Student: The target is a bacterial MarR family transcriptional regulator: MRQPTDPRELQRLDRQLCFALYSSSLQMTKLYKPVLAPLGLTYPQYLVLLVLWEHDAQPKAQREPIGVGELGRRLYLDSGTLTPLLKRMEIAGLVARTRAADDERRVALSLTDAGRALQRRAAGVPQQVACATGCKLTEISELTTRLQQLRDHVADHLALAA

The starting design is a 91-residue minibinder: NGEKQKEVEKAIKEFLAALIYLAAQPDPDLDAIDRVLNRAYIYFSEKDVSTKIGYNFFLLAGFIGNEEDPKKIEEAVKEYLKFFREEWKKQ

Predicted starting complex, target first:
């Protein structure tokens, strides 16, 4: 058991939860670079496509238009980050932005044929990345769940403090 | 060991053959492809296949899904199997 009674132990960098999360995120982003390069994608573009592929898989009768606001909530990104990202993806021919029929100020996002085709080309990306982590499938699942619980608890705390 | 190596190599060839077949269909079944990829990942975990062998298998799987020339696919498979045999000896 570590020495939890020494308060200076908790001030070491290798004891900081925040730094463990930050540095892990940096390493995962670095890992995705060579993985996504054959697809011509950056990591943020891949995340956008994950959301849009999921949305596109819904039956049309149940499919509500998806806008920048919902995309930002799903990805924890603000519009200042998303707007230029989506413009680049539109220029690359991967996504389309169309104004909603009932309100021209609302913009709906959809996949192009090229954007849909990338889903097939990216089919092995999750397994490729998982192999590089050195983790078993169950470990990845447990870690993902624990990180989501942490994220949600912090979000709830921040909402109460507001 | 050499018996486990032959077993794993045979399984890899079977997974690759399935992926090549599925990718060659006029309208490839993405769900079927996903099932083969997941089975391969689970198999590699169960057999303690090195992360390098697994990582490069899924890189090859992506190439198979994007390449239309069967000769280039065959060459890539041969290169991967040579890599597999060399990497296996390091375990």
């Amino acid at each position: 058991m570590r020495q939890p009674t020494d308060p200076r132990e908790l001030q070491r960098l290798d004891r900081q939860l925040c730094f463990a999360l930050y540095s892990s995120s940096l390493q995962m982003t670095k890992l995705y670079k060579p993985v996504l390069a054959p697809l011509g994608l950056t990591y943020p573009q891949y995340l956008v496509l994950l959301v849009l592929w999921e949305h596109d898989a819904q039956p049309k009768a149940q499919r509500e238009p998806i806008g920048v606001g919902e995309l930002g909530r799903r990805l924890y990104l603000d519009s200042g980050t998303l707007t230029p990202l989506l413009k680049r993806m539109e220029i690359a021919g991967l996504v389309a932005r169309t104004r909603a029929a009932d309100d021209e100020r609302r913009v709906a996002l959809s996949l192009t044929d090229a954007g849909r085709a990338l889903q097939r080309r990216a089919a092995g990306v999750p397994q490729q990345v998982a192999c590089a982590t050195g983790c078993k499938l169950t470990e990845i699942s447990e870690l993902t769940t624990r990180l989501q619980q942490l994220r949600d608890h912090v979000a709830d705390h921040l909402a109460l403090a507001a | 060991n050499g018996e486990k190596q032959k077993e794993v190599e045979k399984a890899i060839k079977e997974f690759l053959a399935a992926l090549i077949y599925l990718a060659a269909q006029p309208d490839p079944d993405l769900d079927a492809i996903d099932r083969v990829l997941n089975r391969a990942y689970i198999y590699f975990s169960e057999k303690d296949v090195s992360t390098k062998i697994g990582y490069n298998f899924f890189l090859l799987a992506g190439f198979i899904g994007n390449e239309e020339d069967p000769k280039k696919i065959e060459e890539a498979v041969k290169e991967y199997l040579k890599f597999f045999r060399e990497e296996w000896k390091k375990q």

How does it sit on the target?

Tutor: Mainly through its second and third helices. From helix 2, L30 rests against target Q119 and R120, L37 meets A123, and N38 hydrogen-bonds to Q127. Binder Y41 lies across target Q127, A130, C131 and L137 and hydrogen-bonds to the C135 backbone. From helix 3, T51 touches target C131, Y55 covers V35, Q128 and A132, F58 covers Q127, Q128 and C131, and N66 hydrogen-bonds to R121. In a binder loop, P28 leans on target R120. All structures and outcomes here are computed predictions, untested by experiment.

Student: I'm curious whether T51P leaves the target bound more firmly than the starting design does.

Tutor: No, less firmly, the prediction says. Threonine sits against target C131, and with proline no reliable bound arrangement emerges. Proline lacks a backbone NH and may unsettle helix 3 in this setting.

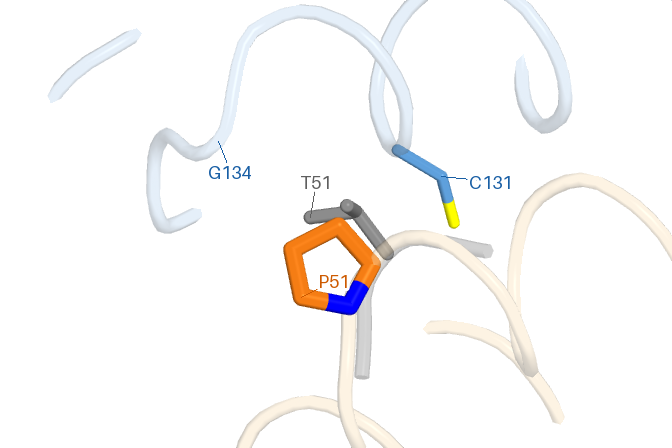
T51P near target C131 and G134, with the old side chain gray, the new one orange and target residues blue. Each close-up shows one of several predicted models, with close polar atoms joined by dashes; some don't hold up in repeat predictions, and the text doesn't count them.

Student: Does the L59K variant hold on to the target more tightly?

Tutor: Seemingly yes, by a large predicted margin, and it becomes the running best. Both side chains only graze target Q128 from helix 3, so the contacts don't explain the gain.

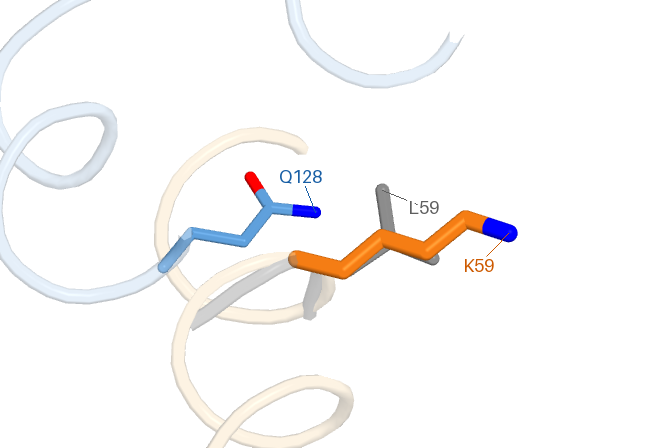
L59K beside target Q128.

Student: Which direction does binding move with G65L?

Tutor: Upward in the model, so the replacement is kept. Glycine's backbone hydrogen-bonds to target R120. Leucine brushes R120, R121 and A123, while binder N66 gains a hydrogen bond to the R121 backbone. Leucine favors helices more than glycine does, which may steady helix 3.

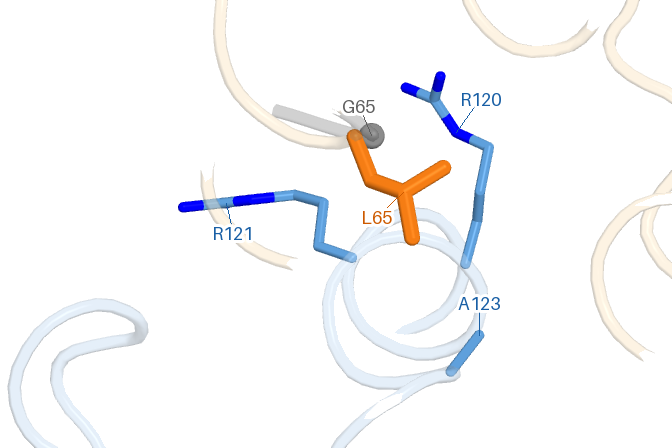
G65L with target R120, R121 and A123.

Student: Would S45D/T51P tighten or loosen the grip on the target?

Tutor: Tighten it, as modelled, and both carry forward. Serine on helix 2 hardly reaches target K136, whereas aspartate forms a salt bridge and a backbone hydrogen bond with it, rests on L137 and bonds to that residue's backbone. Position 51 shifts from target C131 to G134, and binder D48 also pairs with K136. Since T51P alone fares worse, the charge pairing plausibly helps, though S45D is never seen alone.

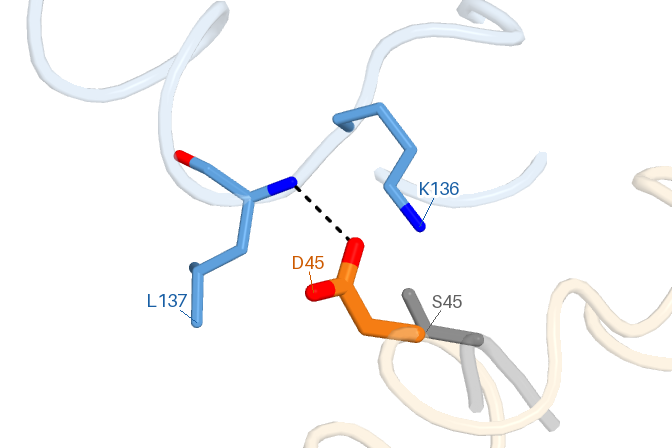
S45D with target K136 and L137.

Student: How would binding shift if the binder took on L37T/L65Q?

Tutor: It is predicted to weaken. Threonine gives up leucine's packing on target A123 and only skims Q127. Glutamine keeps the backbone hydrogen bond that L65 makes to target R120 in the running best, and adds another bond to it. The lost nonpolar contact may outweigh that, but either replacement could be responsible.

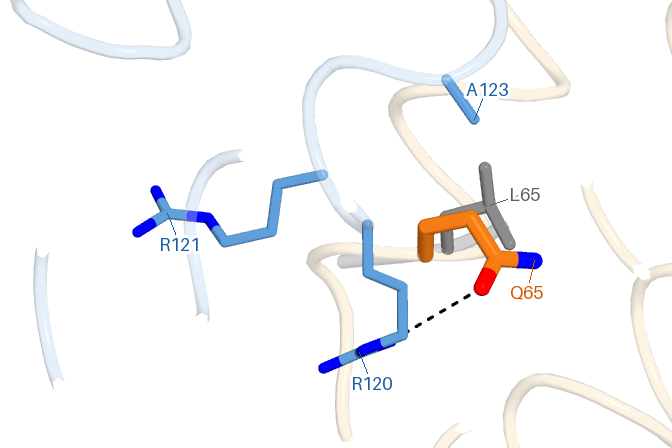
L65Q with target R120, R121 and A123.

Student: I'd appreciate your insight on whether K59L leaves the target bound more firmly than the running best does.

Tutor: No, less firmly by prediction, so lysine stays. Contact with target Q128 remains marginal either way. Perhaps this position is exposed to water and suits a polar side chain better.

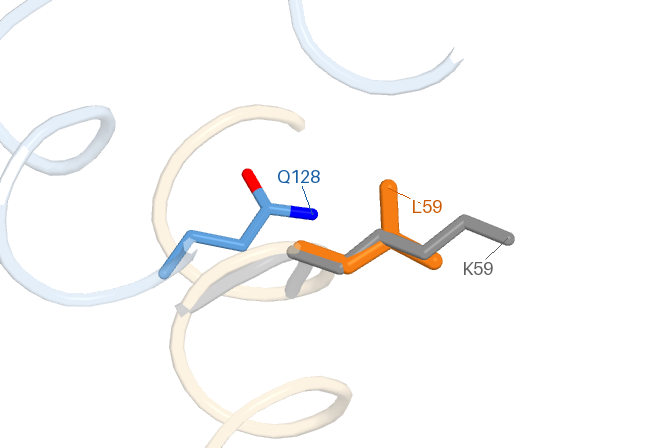
K59L beside target Q128.

Student: Does the L30F variant hold on more tightly?

Tutor: Seemingly not; its modelled grip stays similar, and leucine is retained. Both residues lie against target Q119 and R120 from helix 2, so the larger ring appears to add little.

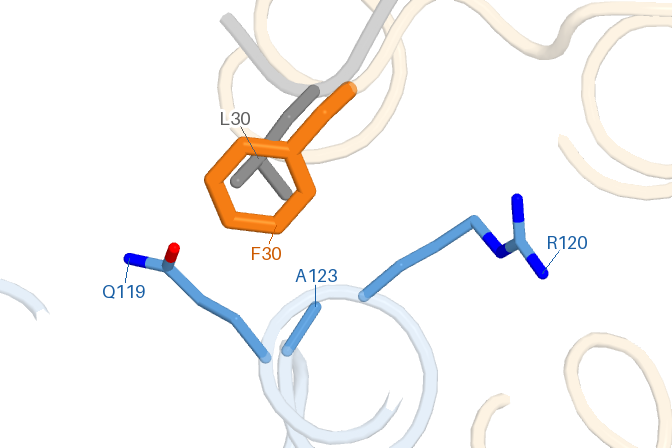
L30F with target Q119, R120 and A123.

Student: Which direction does binding move with Y55K?

Tutor: Downward, and steeply, in the prediction. Tyrosine spans target V35, Q128 and A132, while lysine keeps only A132, and binder I33 loses its contact with target R120. A slender, charged chain is probably a poor substitute for a broad ring on this largely nonpolar patch.

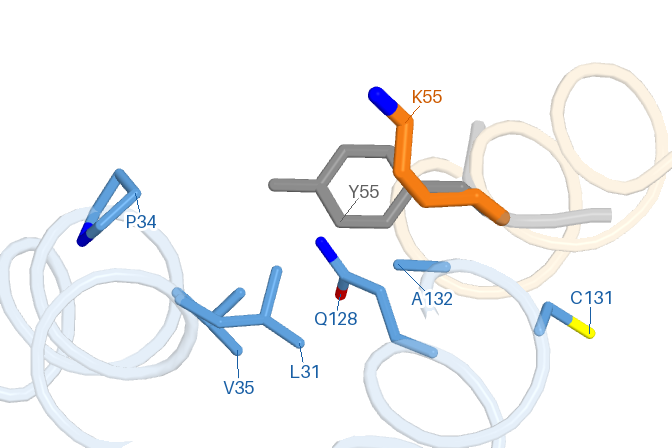
Y55K with target L31, P34, V35, Q128, C131 and A132.

Student: Would L65P tighten or loosen the grip?

Tutor: Loosen it, according to the model. The backbone hydrogen bond to target R120 disappears. Binder L30 also loses target Q119, I33 loses R120, and N66 loses its bond to the R121 backbone. Proline likely distorts helix 3 and disturbs this end of the interface.

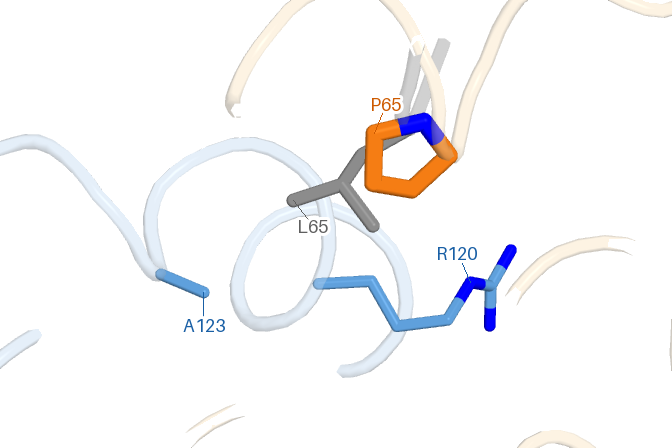
L65P with target R120 and A123.

Student: How would binding shift with Y41L/L65K?

Tutor: The computed binding weakens. Leucine at 41 keeps target Q127 and L137 but misses A130 and C131. Lysine at 65 trades the bond to target R120 for packing on R121 and A123 and a bond to the A123 backbone. Binder I33 loses R120, and N66 its bond to the R121 backbone. Losing the ring may matter, but the two effects aren't separated.

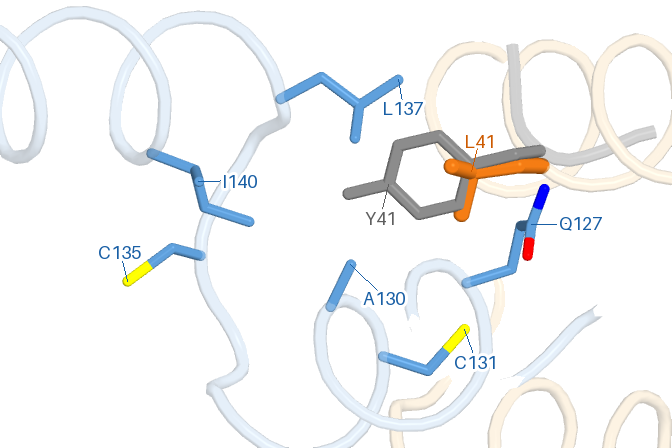
Y41L with target Q127, A130, C131 and L137.

Student: I'm curious whether P28Q/K59S leaves the target bound more firmly.

Tutor: No, about as firmly in the model, so neither is kept. Glutamine leans on target R120 as proline does, and serine, like lysine, scarcely meets Q128. Binder A23 gains a backbone hydrogen bond to R120, while D45 stops packing on target L137, P51 leaves G134, and N66 loses its bond to the R121 backbone. This hints that position 59 needs polarity more than charge.

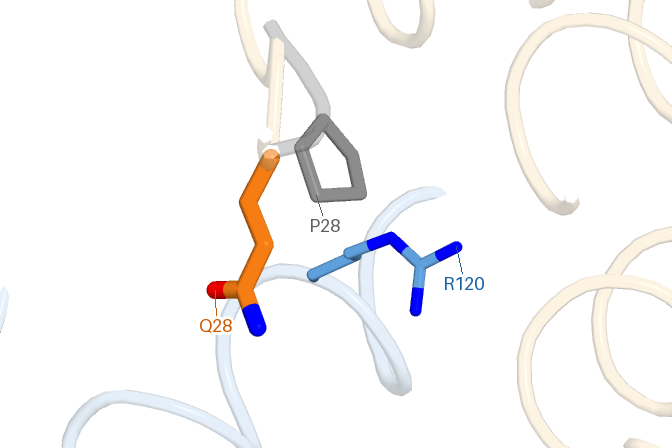
P28Q beside target R120.

Student: Does the D48S/F58S variant hold on more tightly?

Tutor: Seemingly not; its predicted grip loosens greatly. It removes both the loop aspartate that pairs with target K136 and the ring covering Q127, Q128 and C131. No dependable bound structure emerges, so the serines' contacts are unknown, and either loss could dominate.

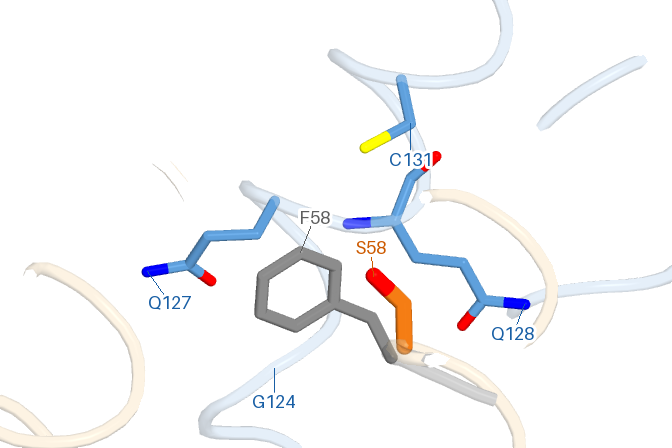
F58S, laid onto the earlier design's pose, with target G124, Q127, Q128 and C131.

Student: Which direction does binding move with Y41G?

Tutor: Downward, as computed. Tyrosine's packing on target Q127, A130, C131 and L137 shrinks to faint contact with Q127 and L137, although binder D45 gains packing on K136. Glycine probably leaves a gap and makes helix 2 more flexible.

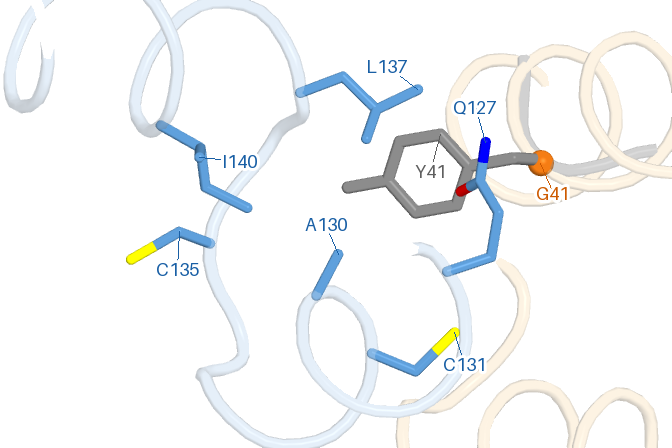
Y41G with target Q127, A130, C131 and L137.

Student: Would P28D/D34L tighten or loosen the grip?

Tutor: Tighten it, by prediction, giving a new running best. At 28, simple packing on target R120 becomes a salt bridge. At 34 on helix 2, leucine settles against target A123, which aspartate hardly reaches. The backbone of binder A23 gains a bond to R120, while N66 loses its bond to the R121 backbone. Both replacements look chemically suitable, and neither can take sole credit.

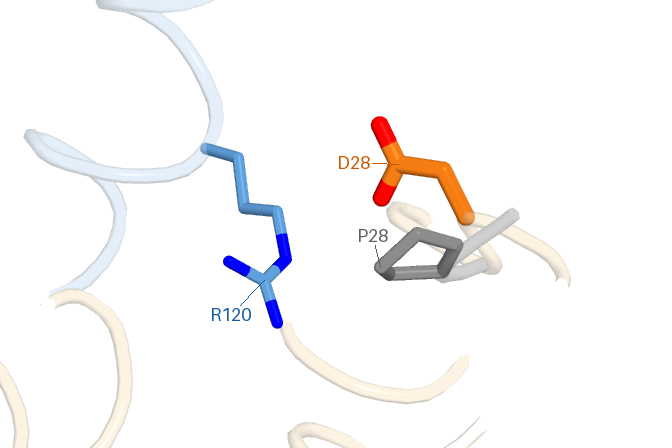
P28D beside target R120.

Student: How would binding shift if the binder took on Y41F/F58K?

Tutor: It is expected to weaken sharply, with no trustworthy placement on the target. Both original rings contact target Q127 and C131. Phenylalanine removes only a hydroxyl, whereas lysine puts a charge where a nonpolar ring sits, so I suspect position 58, though the pair can't establish that.

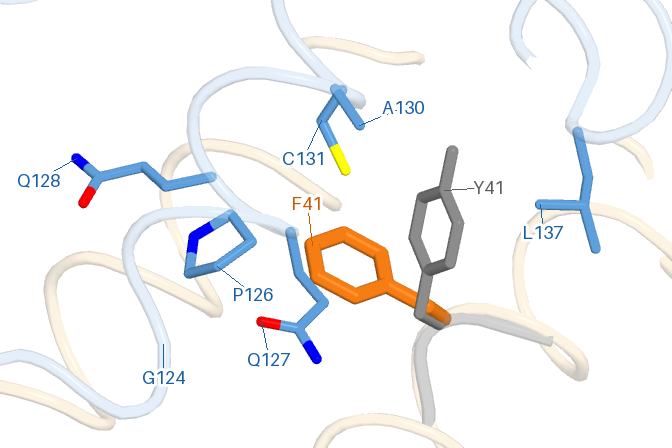
Y41F, laid onto the earlier design's pose, with target Q127, A130, C131 and their neighbors.

Student: I'd value your view on whether L34K leaves the target bound more firmly than the running best does.

Tutor: No, about as firmly in the prediction, so leucine stays. Lysine gives up target A123 and just brushes Q119, and binder N38 loses its hydrogen bond to Q127. Neither lost contact seems essential.

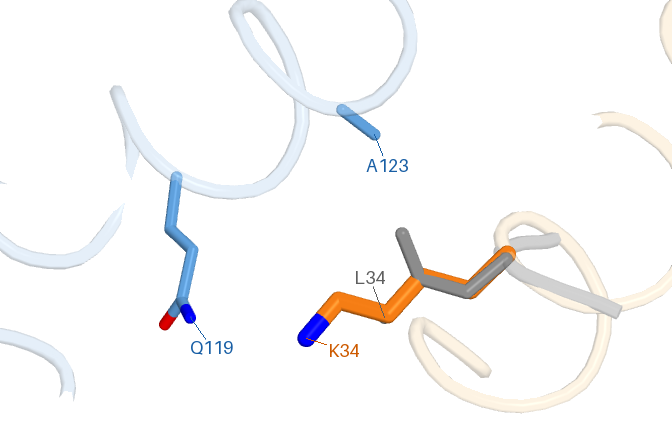
L34K with target Q119 and A123.

Student: Which design ranks best overall?

Tutor: The one carrying P28D/D34L/S45D/T51P/L59K/G65L, predicted to bind far better than the start, with a confidently modelled interface: NGEKQKEVEKAIKEFLAALIYLAAQPDDDLDAILRVLNRAYIYFDEKDVSPKIGYNFFKLAGFILNEEDPKKIEEAVKEYLKFFREEWKKQ

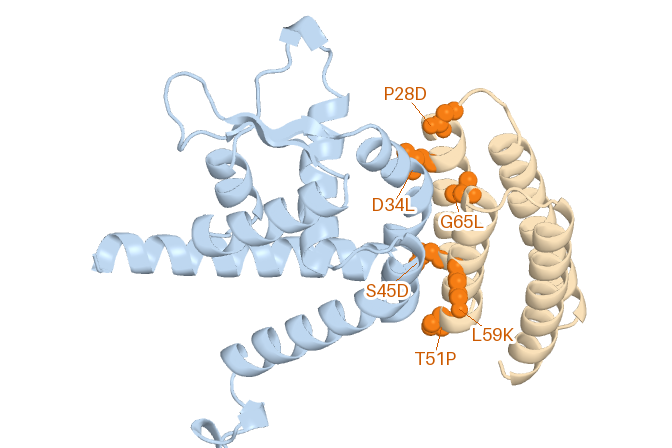
The whole final complex, with the target pale blue, the binder pale orange and side chains that differ from the start as orange spheres.

Student: So what does this target want from a binder?

Tutor: The predictions favor an aromatic center, with binder Y41, Y55 and F58 covering target V35 and the helical stretch from Q127 to A132. Single replacements support the two tyrosines, while the case for F58 rests on paired ones. On either side, they favor acidic residues facing the target's positive charges: D45 and D48 at K136, and D28 at R120, again on evidence from pairs.

They also favor leucine at binder position 65, probably leucine at 37, and lysine or perhaps another polar residue at 59. Position 30 tolerates phenylalanine, and 34 tolerates lysine. They argue against small or charged residues in place of the central rings, leucine at 59, and proline at 65. Proline at 51 comes out ahead only alongside D45.